A phenylalanine, an oily ring among mostly polar neighbors, stood out in a loop of the site chosen on this bacterial DUF4263 domain-containing protein. The binder was a helical miniprotein of 68 residues. All structures and outcomes here came from a structure prediction model rather than measurement, and real binding may differ.

Target sequence: MFRKIHENTELSSIISQCCSENNIEVCLSEGLENCSDDRLLILKPDNYYSSRNMQNPPPAIDCIILVKCSSNESYNIYLIELKDIKSPQGFNKANIVAKFKTVIDDFLSNRFKDIFLKESYCNFNCYFISNPYGFKDMTQSEYDKKIHDEGLKLDYFNSIKPFKFNGKVSFIQSRLPNPMISEC

Starting binder sequence: MDERRARRIIERIKALVPEPYARKIQRAADAGDYREVISIVMRIGDTGLDLSNETLGNLAELWDLVFN

The two are predicted to dock like this:
């Protein structure tokens, strides 16, 4: 898969060194930071759609992160939307859902299907990375407990039909800023 | 809604997630709050914890019972 991406002019142009927006990022484990470029690849699908001369380019997520699993011929794929939202009211759920849907249905499963649908995947994860309540210095577990105990609503995506990709299913899962992705 | 099927799916999910979340899921299920079960599972994670494909598949089945 990675060789085909590097050899494709449209895909190689959207390779990135990191997945970040403003002051929020996806961190890599030490094992991924020290691995060869043949085990990790980050794509910016929003840059693909914005670079085309389309009259009405569809919205797309910020990042696709691909991790080649060390022990088999399979990959973990992460679809990532980063949003520095200042409050829950700034949250546009329909727009975020559309961004994931564009990348799943058009980018991965249509435009570049000969690259992405020819592979085996272990995990398919969709992350929305935001902190709309501004809570600091806590784990995702502590955040979830605080939300539940205080009666704050985090049902942003629980009513959204899960996505399907290459025989896998995933939901849009909310995560606190600076989650870490590890080797597989 | 088929509550027996929902509870069987929840037992499979509880076996796949860490113990603190399994207890939260059980409390929500005991209260009949299956939307809260979905919410708890979708919020599982700290840095580096990915939900397995098996967990997400079971969650999608539960989602269909609750929202269908």
């Amino acid at each position: 898969m990675f060789r085909k991406i590097h050899e494709n002019t449209e895909l190689s142009s959207i390779i990135s060194q990191c997945c970040s927006e403003n002051n929020i990022e996806v961190c890599l484990s030490e094992g991924l930071e020290n691995c060869s470029d043949d085990r990790l690849l980050i794509l910016k699908p929003d840059n693909y759609y914005s670079s085309r001369n389309m009259q009405n380019p569809p919205p797309a997520i910020d990042c696709i992160i691909l991790v080649k699993c060390s022990s088999n011929e399979s990959y973990n794929i992460y679809l990532i939307e980063l949003k520095d939202i200042k409050s829950p009211q700034g949250f546009n759920k329909a727009n975020i859902v559309a961004k994931f849907k564009t990348v799943i249905d058009d980018f991965l499963s249509n435009r570049f299907k000969d690259i992405f649908l020819k592979e085996s995947y272990c995990n398919f994860n969709c992350y929305f990375i935001s902190n709309p309540y501004g809570f600091k210095d806590m784990t995702q577990s502590e955040y979830d407990k605080k939300i539940h105990d205080e009666g704050l609503k985090l049902d942003y995506f629980n009513s959204i039909k899960p996505f399907k990709f290459n025989g896998k299913v995933s939901f849009i899962q909310s995560r606190l800023p600076n989650p870490m992705i590890s080797e597989c | 809604m088929d509550e027996r099927r929902a509870r069987r799916i929840i037992e499979r999910i509880k076996a796949l997630v860490p113990e603190p979340y399994a207890r939260k899921i059980q409390r929500a299920a005991d209260a009949g709050d299956y939307r809260e079960v979905i919410s708890i599972v979708m919020r599982i994670g700290d840095t580096g914890l990915d939900l397995s494909n098996e967990t997400l598949g079971n969650l999608a089945e539960l989602w269909d019972l609750v929202f269908n």

That phenylalanine was the target's F171. In the starting model, the binder's M42 on helix 3 and L59, A60 and W63 on helix 4 gathered around it, while the binder's R43 formed a salt bridge with the target's D144. Each trial was built on the best design so far, called the parent, and compared with it. Residues numbered up to 68 belong to the binder, and all higher numbers to the target.

## Trial 1: position 63

W63S was heavily disfavored by the calculation. The tryptophan had lain along the target loop from S159 to P162, touched F171 and donated a hydrogen bond to the backbone of N158. With serine, the model could not place the binder reliably. Tryptophan combines a broad nonpolar face with a ring NH, and a small hydroxyl side chain probably could not do both jobs.

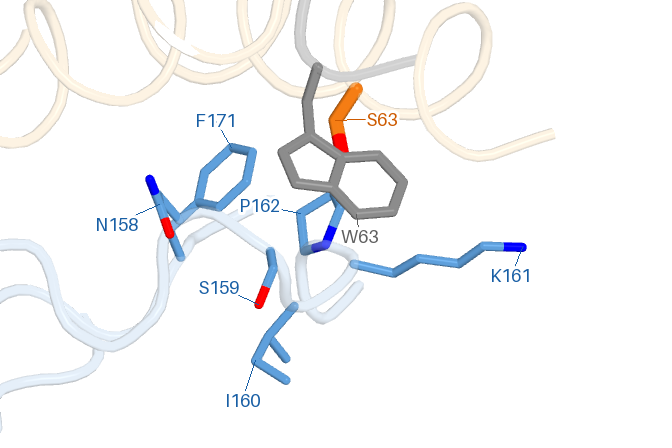
W63S beside target residues N158 to P162 and F171, with the old side chain gray, the new one orange and the target's residues blue. The close-ups each come from a single predicted structure, whose polar contacts are dashed; a bond that most other predictions lack is treated as absent in the text.

## Trial 2: two lysines

With R35K and F67K, predicted binding was reduced. The binder's F67 had rested against the target's N158 and S159, and R35 had grazed N158. Neither lysine held a lasting contact, and the hydrogen bond from the binder's S39 to D155 also disappeared. Losing the ring may have mattered, but the two substitutions were not separated.

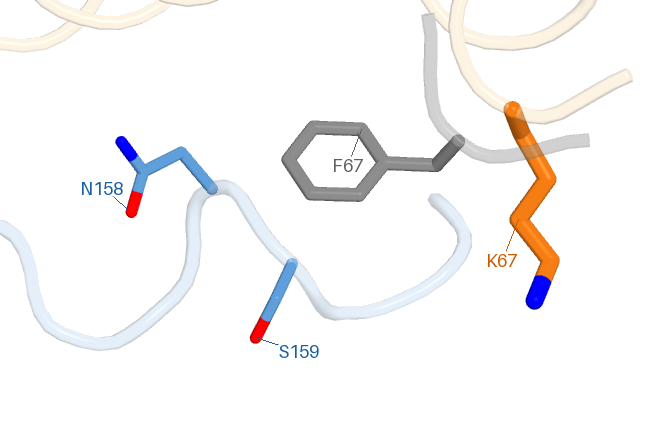
F67K next to the target's N158 and S159.

## Trial 3: helix 3 to helix 4

R43K, L49A, L51Y and L59F together came out far behind in the prediction. In the parent, R43 paired with the target's D144, L59 leaned on F171, and the loop leucines at 49 and 51 only brushed the target. The variant had no dependable docking arrangement. Keeping a positive charge at 43 and a hydrophobic group at 59 was not enough, though no single substitution could be blamed.

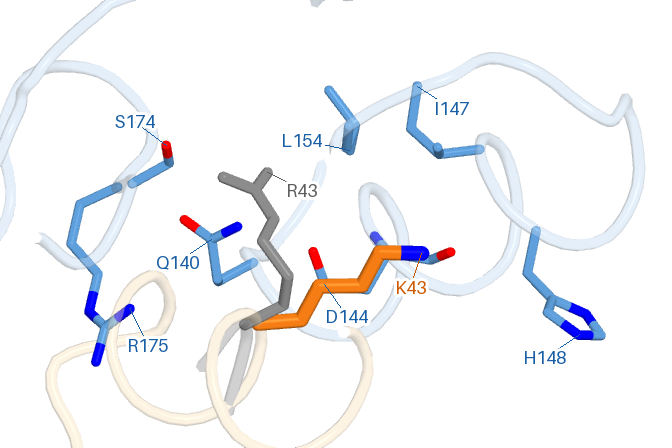
R43K, with the variant laid onto the parent's pose, near target residues including D144, H148 and R175.

## Trial 4: charges and a tryptophan

The modelled interaction got much weaker with R43E, I44W, N53R and F67R. The old residues had met the target at D144, R175 (through the backbone of I44), K168 and the N158–S159 pair, respectively. No trustworthy complex emerged for the variant. Charge repulsion was a plausible contributor, since the parent's pose would put glutamate near D144 and arginine near K168.

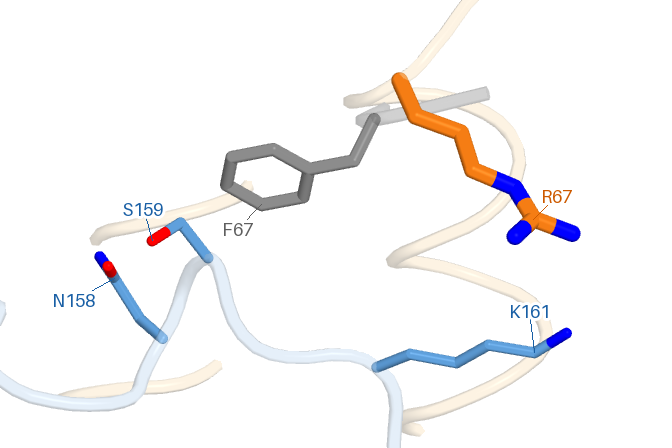
F67R, with the variant laid onto the parent's pose, beside the target's N158, S159 and K161.

## Trial 5: positions 36, 51, 56 and 67

E36M, L51F, L56Q and F67I left predicted binding essentially unchanged. The binder's F51 settled against the target's Q173. Q56 kept the leucine's contact with S170, reached F171 and hydrogen bonded to its backbone, while the binder's N53 gained bonds to the backbones of F124 and V169. However, I67 lost hold of N158 and S159, the S39–D155 bond went, and position 36 stayed out of contact. Gains and losses may have cancelled, and the parent was retained.

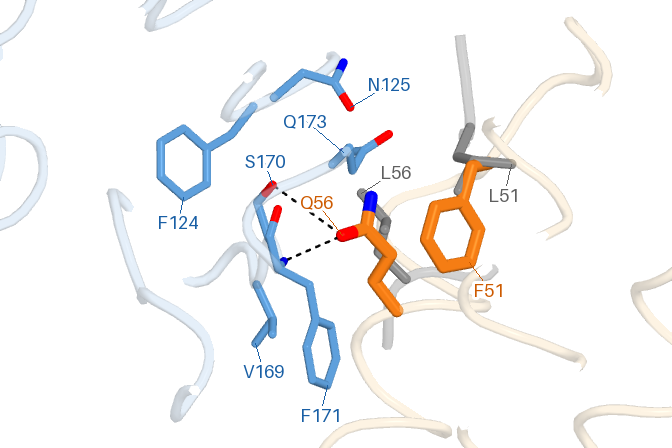
L56Q and L51F among target residues including S170, F171 and Q173.

## Trial 6: position 39

S39H was far inferior by the score. The serine had hydrogen bonded to the target's D155, whereas histidine bonded to N158 instead. That switch alone hardly explained the result, because trial 5 had lost the D155 bond with no net cost. Perhaps the larger ring fitted poorly where helix 3 approached the target loop.

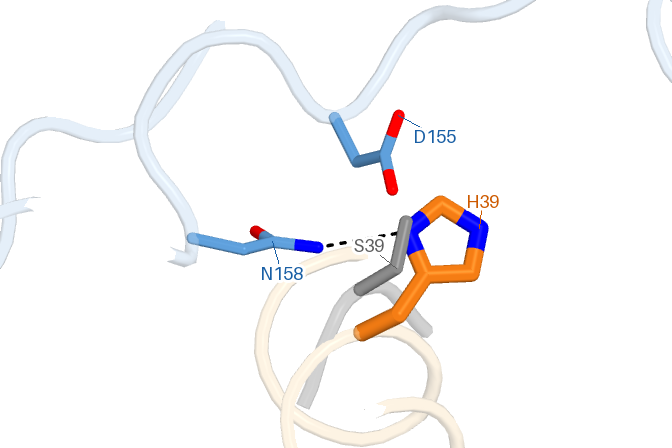
S39H with the target's D155 and N158.

## Trial 7: positions 24, 44, 51 and 52

The calculation strongly disfavored K24R, I44V, L51R and S52T. Position 44 lost its backbone bond to the target's R175, positions 24 and 52 lost faint contacts, and R51 only skimmed Q173. The binder shifted, giving up the S39–D155 bond and the contact of A60 with F171. Its E36 gained a bond to H148 and its D46 a salt bridge to R175, but D46 also came close to the like-charged D144. New polar contacts apparently did not compensate for the displacement.

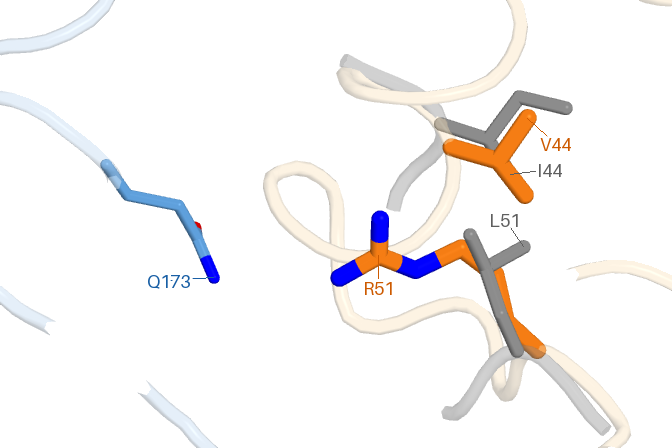
L51R and I44V, with the old binder laid onto the new pose, shown with the target's Q173.

## Trial 8: the end of helix 3

G45Q with T47K came out behind in the prediction. Like the glycine before it, Q45 made only glancing contacts around the target's R175, and K47 just reached S141. The binder again moved, bringing its E36 and R43 to H148 while losing the S39–D155 and A60–F171 contacts. A side chain in place of glycine may have forced the move, although the lysine could also have contributed.

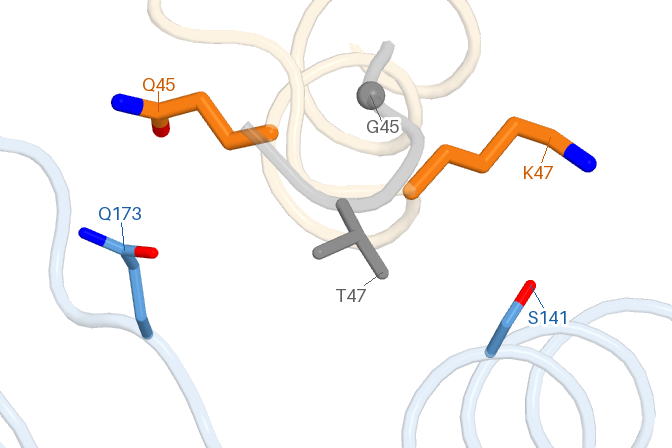
G45Q and T47K, with the old binder laid onto the new pose, near the target's S141 and Q173.

## Trial 9: position 45 and helix 4

Predicted binding was sharply reduced by G45E, L56F, W63V and F67T. The parent's L56 had touched the target's S170, G45 had sat near R175, and W63 and F67 had covered the loop around S159. The model found no convincing placement for the variant. Given trial 1, removing the tryptophan was a likely cause, as valine offers neither its reach nor its hydrogen bond donor.

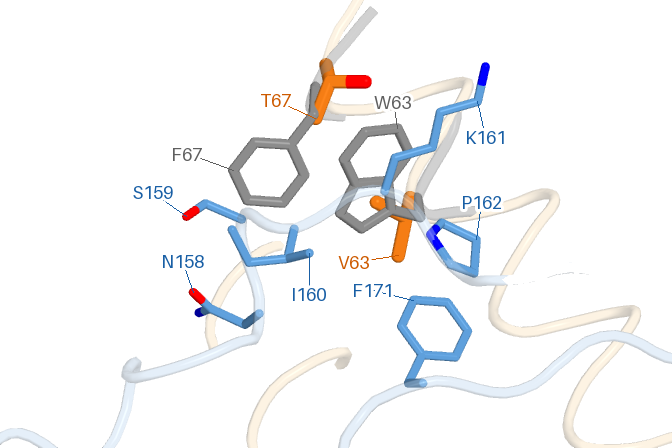
W63V and F67T, with the variant laid onto the parent's pose, against target residues N158 to P162 and F171.

## Trial 10: position 50

D50Q improved predicted binding. The aspartate in the binder's loop had hydrogen bonded to the target's Y78 and Y127. Glutamine left those tyrosines, lay against N123 and bonded to N125, while the S39–D155 bond was lost. A longer, neutral amide can both donate and accept hydrogen bonds, which probably suited this asparagine-bearing strand. The variant became the parent.

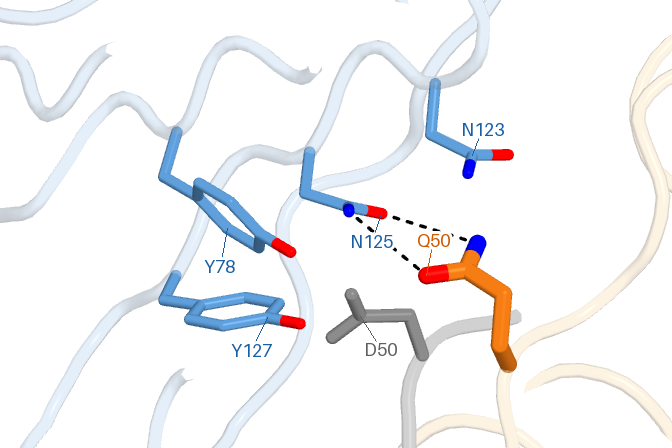
D50Q with the target's Y78, N123, N125 and Y127.

## Trial 11: position 53

N53F made the modelled interaction much weaker. In the new parent, the binder's N53 hydrogen bonded to the backbone of the target's C122 and rested against K168. Phenylalanine kept the K168 contact but could not make the bond. This suggested that the position called for a compact polar group able to pair with exposed backbone.

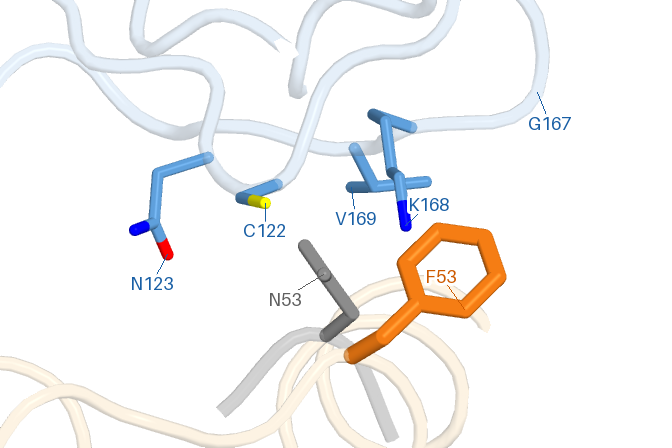
N53F near target residues including C122 and K168.

## Trial 12: positions 46 and 51

D46Y and L51H fell far behind the parent in the prediction. The binder's D46 had bonded to the backbone of the target's S174; tyrosine lay against D144 instead, and H51 lost the leucine's light touch on Q173. The binder's R43 reached H148 and L56 reached V169, but the G45–R175, Q50–N125 and N53–C122 hydrogen bonds all broke. The bulky tyrosine may have unsettled this stretch, though it was not tested alone.

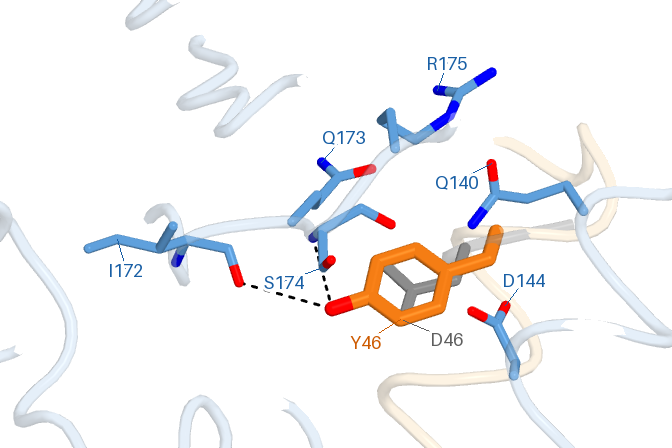
D46Y, with the old binder laid onto the new pose, among target residues including D144, S174 and R175.

## Trial 13: the end of helix 4

The calculation favored D64E with F67Y. The binder's D64 had made no lasting contact, but glutamate, one methylene longer, formed a salt bridge with the target's K161. Y67 lay against both N158 and S159, where this parent's phenylalanine met only S159, and the binder's R43 gained a contact with L154. Either substitution could have supplied the benefit, and both were carried forward.

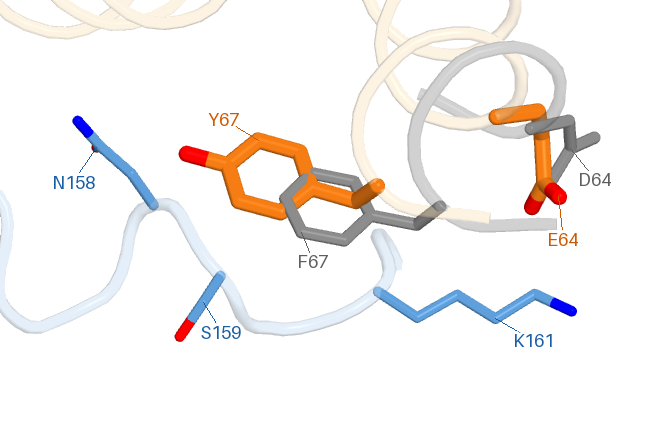
F67Y and D64E beside the target's N158, S159 and K161.

## Trial 14: positions 53 and 63

With N53M and W63R, the design was far inferior by the score. The substitutions removed the side chains that bonded to the target backbone at C122 and N158, along with the ring covering S159 to P162, and the binder's placement became uncertain. This agreed with the single substitutions at both positions. Arginine, though large, would also have brought positive charge near the target's K161.

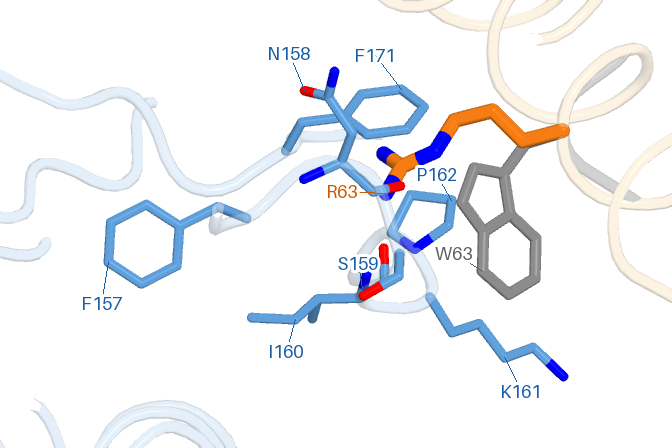
W63R, with the variant laid onto the parent's pose, beside target residues F157 to P162 and F171.

## Trial 15: helices 2, 3 and 4

Y21W, M42H, D46A and L59Y made the modelled interaction stronger. The binder's Y21 had made no lasting contact, but tryptophan reached the target's I147 and H148, and the neighboring P20 and K24 joined it at H148. H42 kept methionine's contact with F171 and added D155, F157 and N158. Y59 spanned F171 and P162, where leucine had met only F171. A46 gave up aspartate's bond to S174 and salt bridge to R175, and nestled against L154.

Elsewhere, the binder's I38 gained N158, while the R43–L154, G45–R175 and A60–F171 contacts were lost. Broader coverage by rings probably outweighed the losses, but the credit belonged to the set. All four substitutions entered the parent.

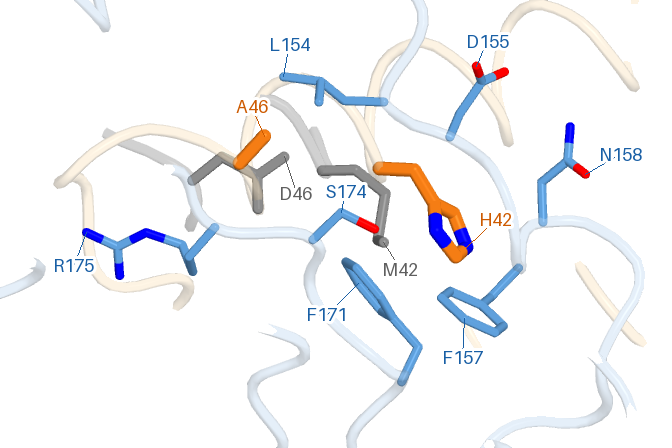
D46A and M42H among target residues including L154, D155, F157, N158 and F171.

## Trial 16: positions 64 and 67

After E64D and Y67L, predicted binding was about the same. The shorter aspartate lost the salt bridge and only grazed the target's K161, leucine only brushed N158 and S159, and the binder's L56 lost V169. These contacts therefore seemed dispensable in this background. The parent was kept.

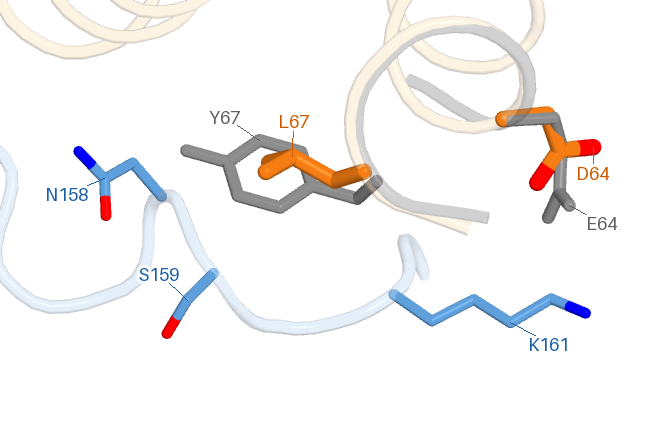
Y67L and E64D with the target's N158, S159 and K161.

## The resulting design

The best design overall came from trial 15 and carried Y21W, M42H, D46A, D50Q, L59Y, D64E and F67Y. It came out far ahead of the start in the prediction, with a confidently modelled interface.

Final binder sequence: MDERRARRIIERIKALVPEPWARKIQRAADAGDYREVISIVHRIGATGLQLSNETLGNYAELWELVYN

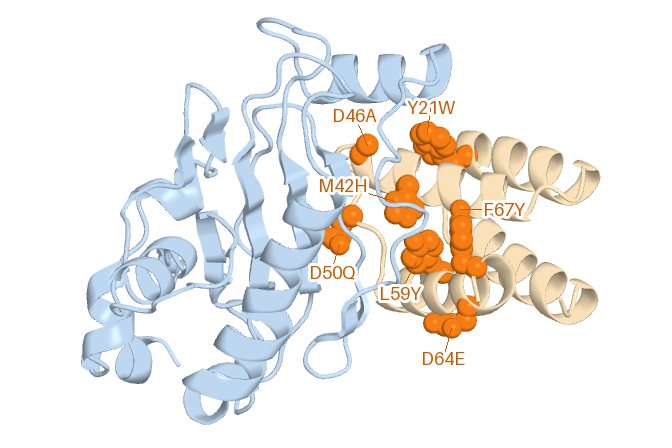
The whole final complex, with the target pale blue, the binder pale orange and the side chains that differ from the start as orange spheres.

## What the target wanted

The predictions favored a binder that surrounded the target's F171 and covered the loop from N158 to P162. The clearest requirements at binder positions were tryptophan at 63, for its broad face and backbone hydrogen bond, asparagine at 53, bonding to the backbone of C122, and serine rather than histidine at 39, facing D155 and N158. At 50, glutamine was preferred to aspartate beside the target's N123 and N125.

Other preferences were supported only in combination: histidine at 42 and tyrosine at 59 around F171, tryptophan at 21 against I147 and H148, and alanine at 46 by L154. Glutamate at 64 and tyrosine at 67 were favored as a pair, but later proved replaceable.

The calculations argued against replacing W63 or N53 and against adding bulk at 39. More tentatively, they discouraged large side chains at 45 and 46, positive charge at 67, and like charges facing the target's D144, K161 or K168. Extra polar contacts did not pay off in the variants where the binder shifted and A60 slipped away from F171.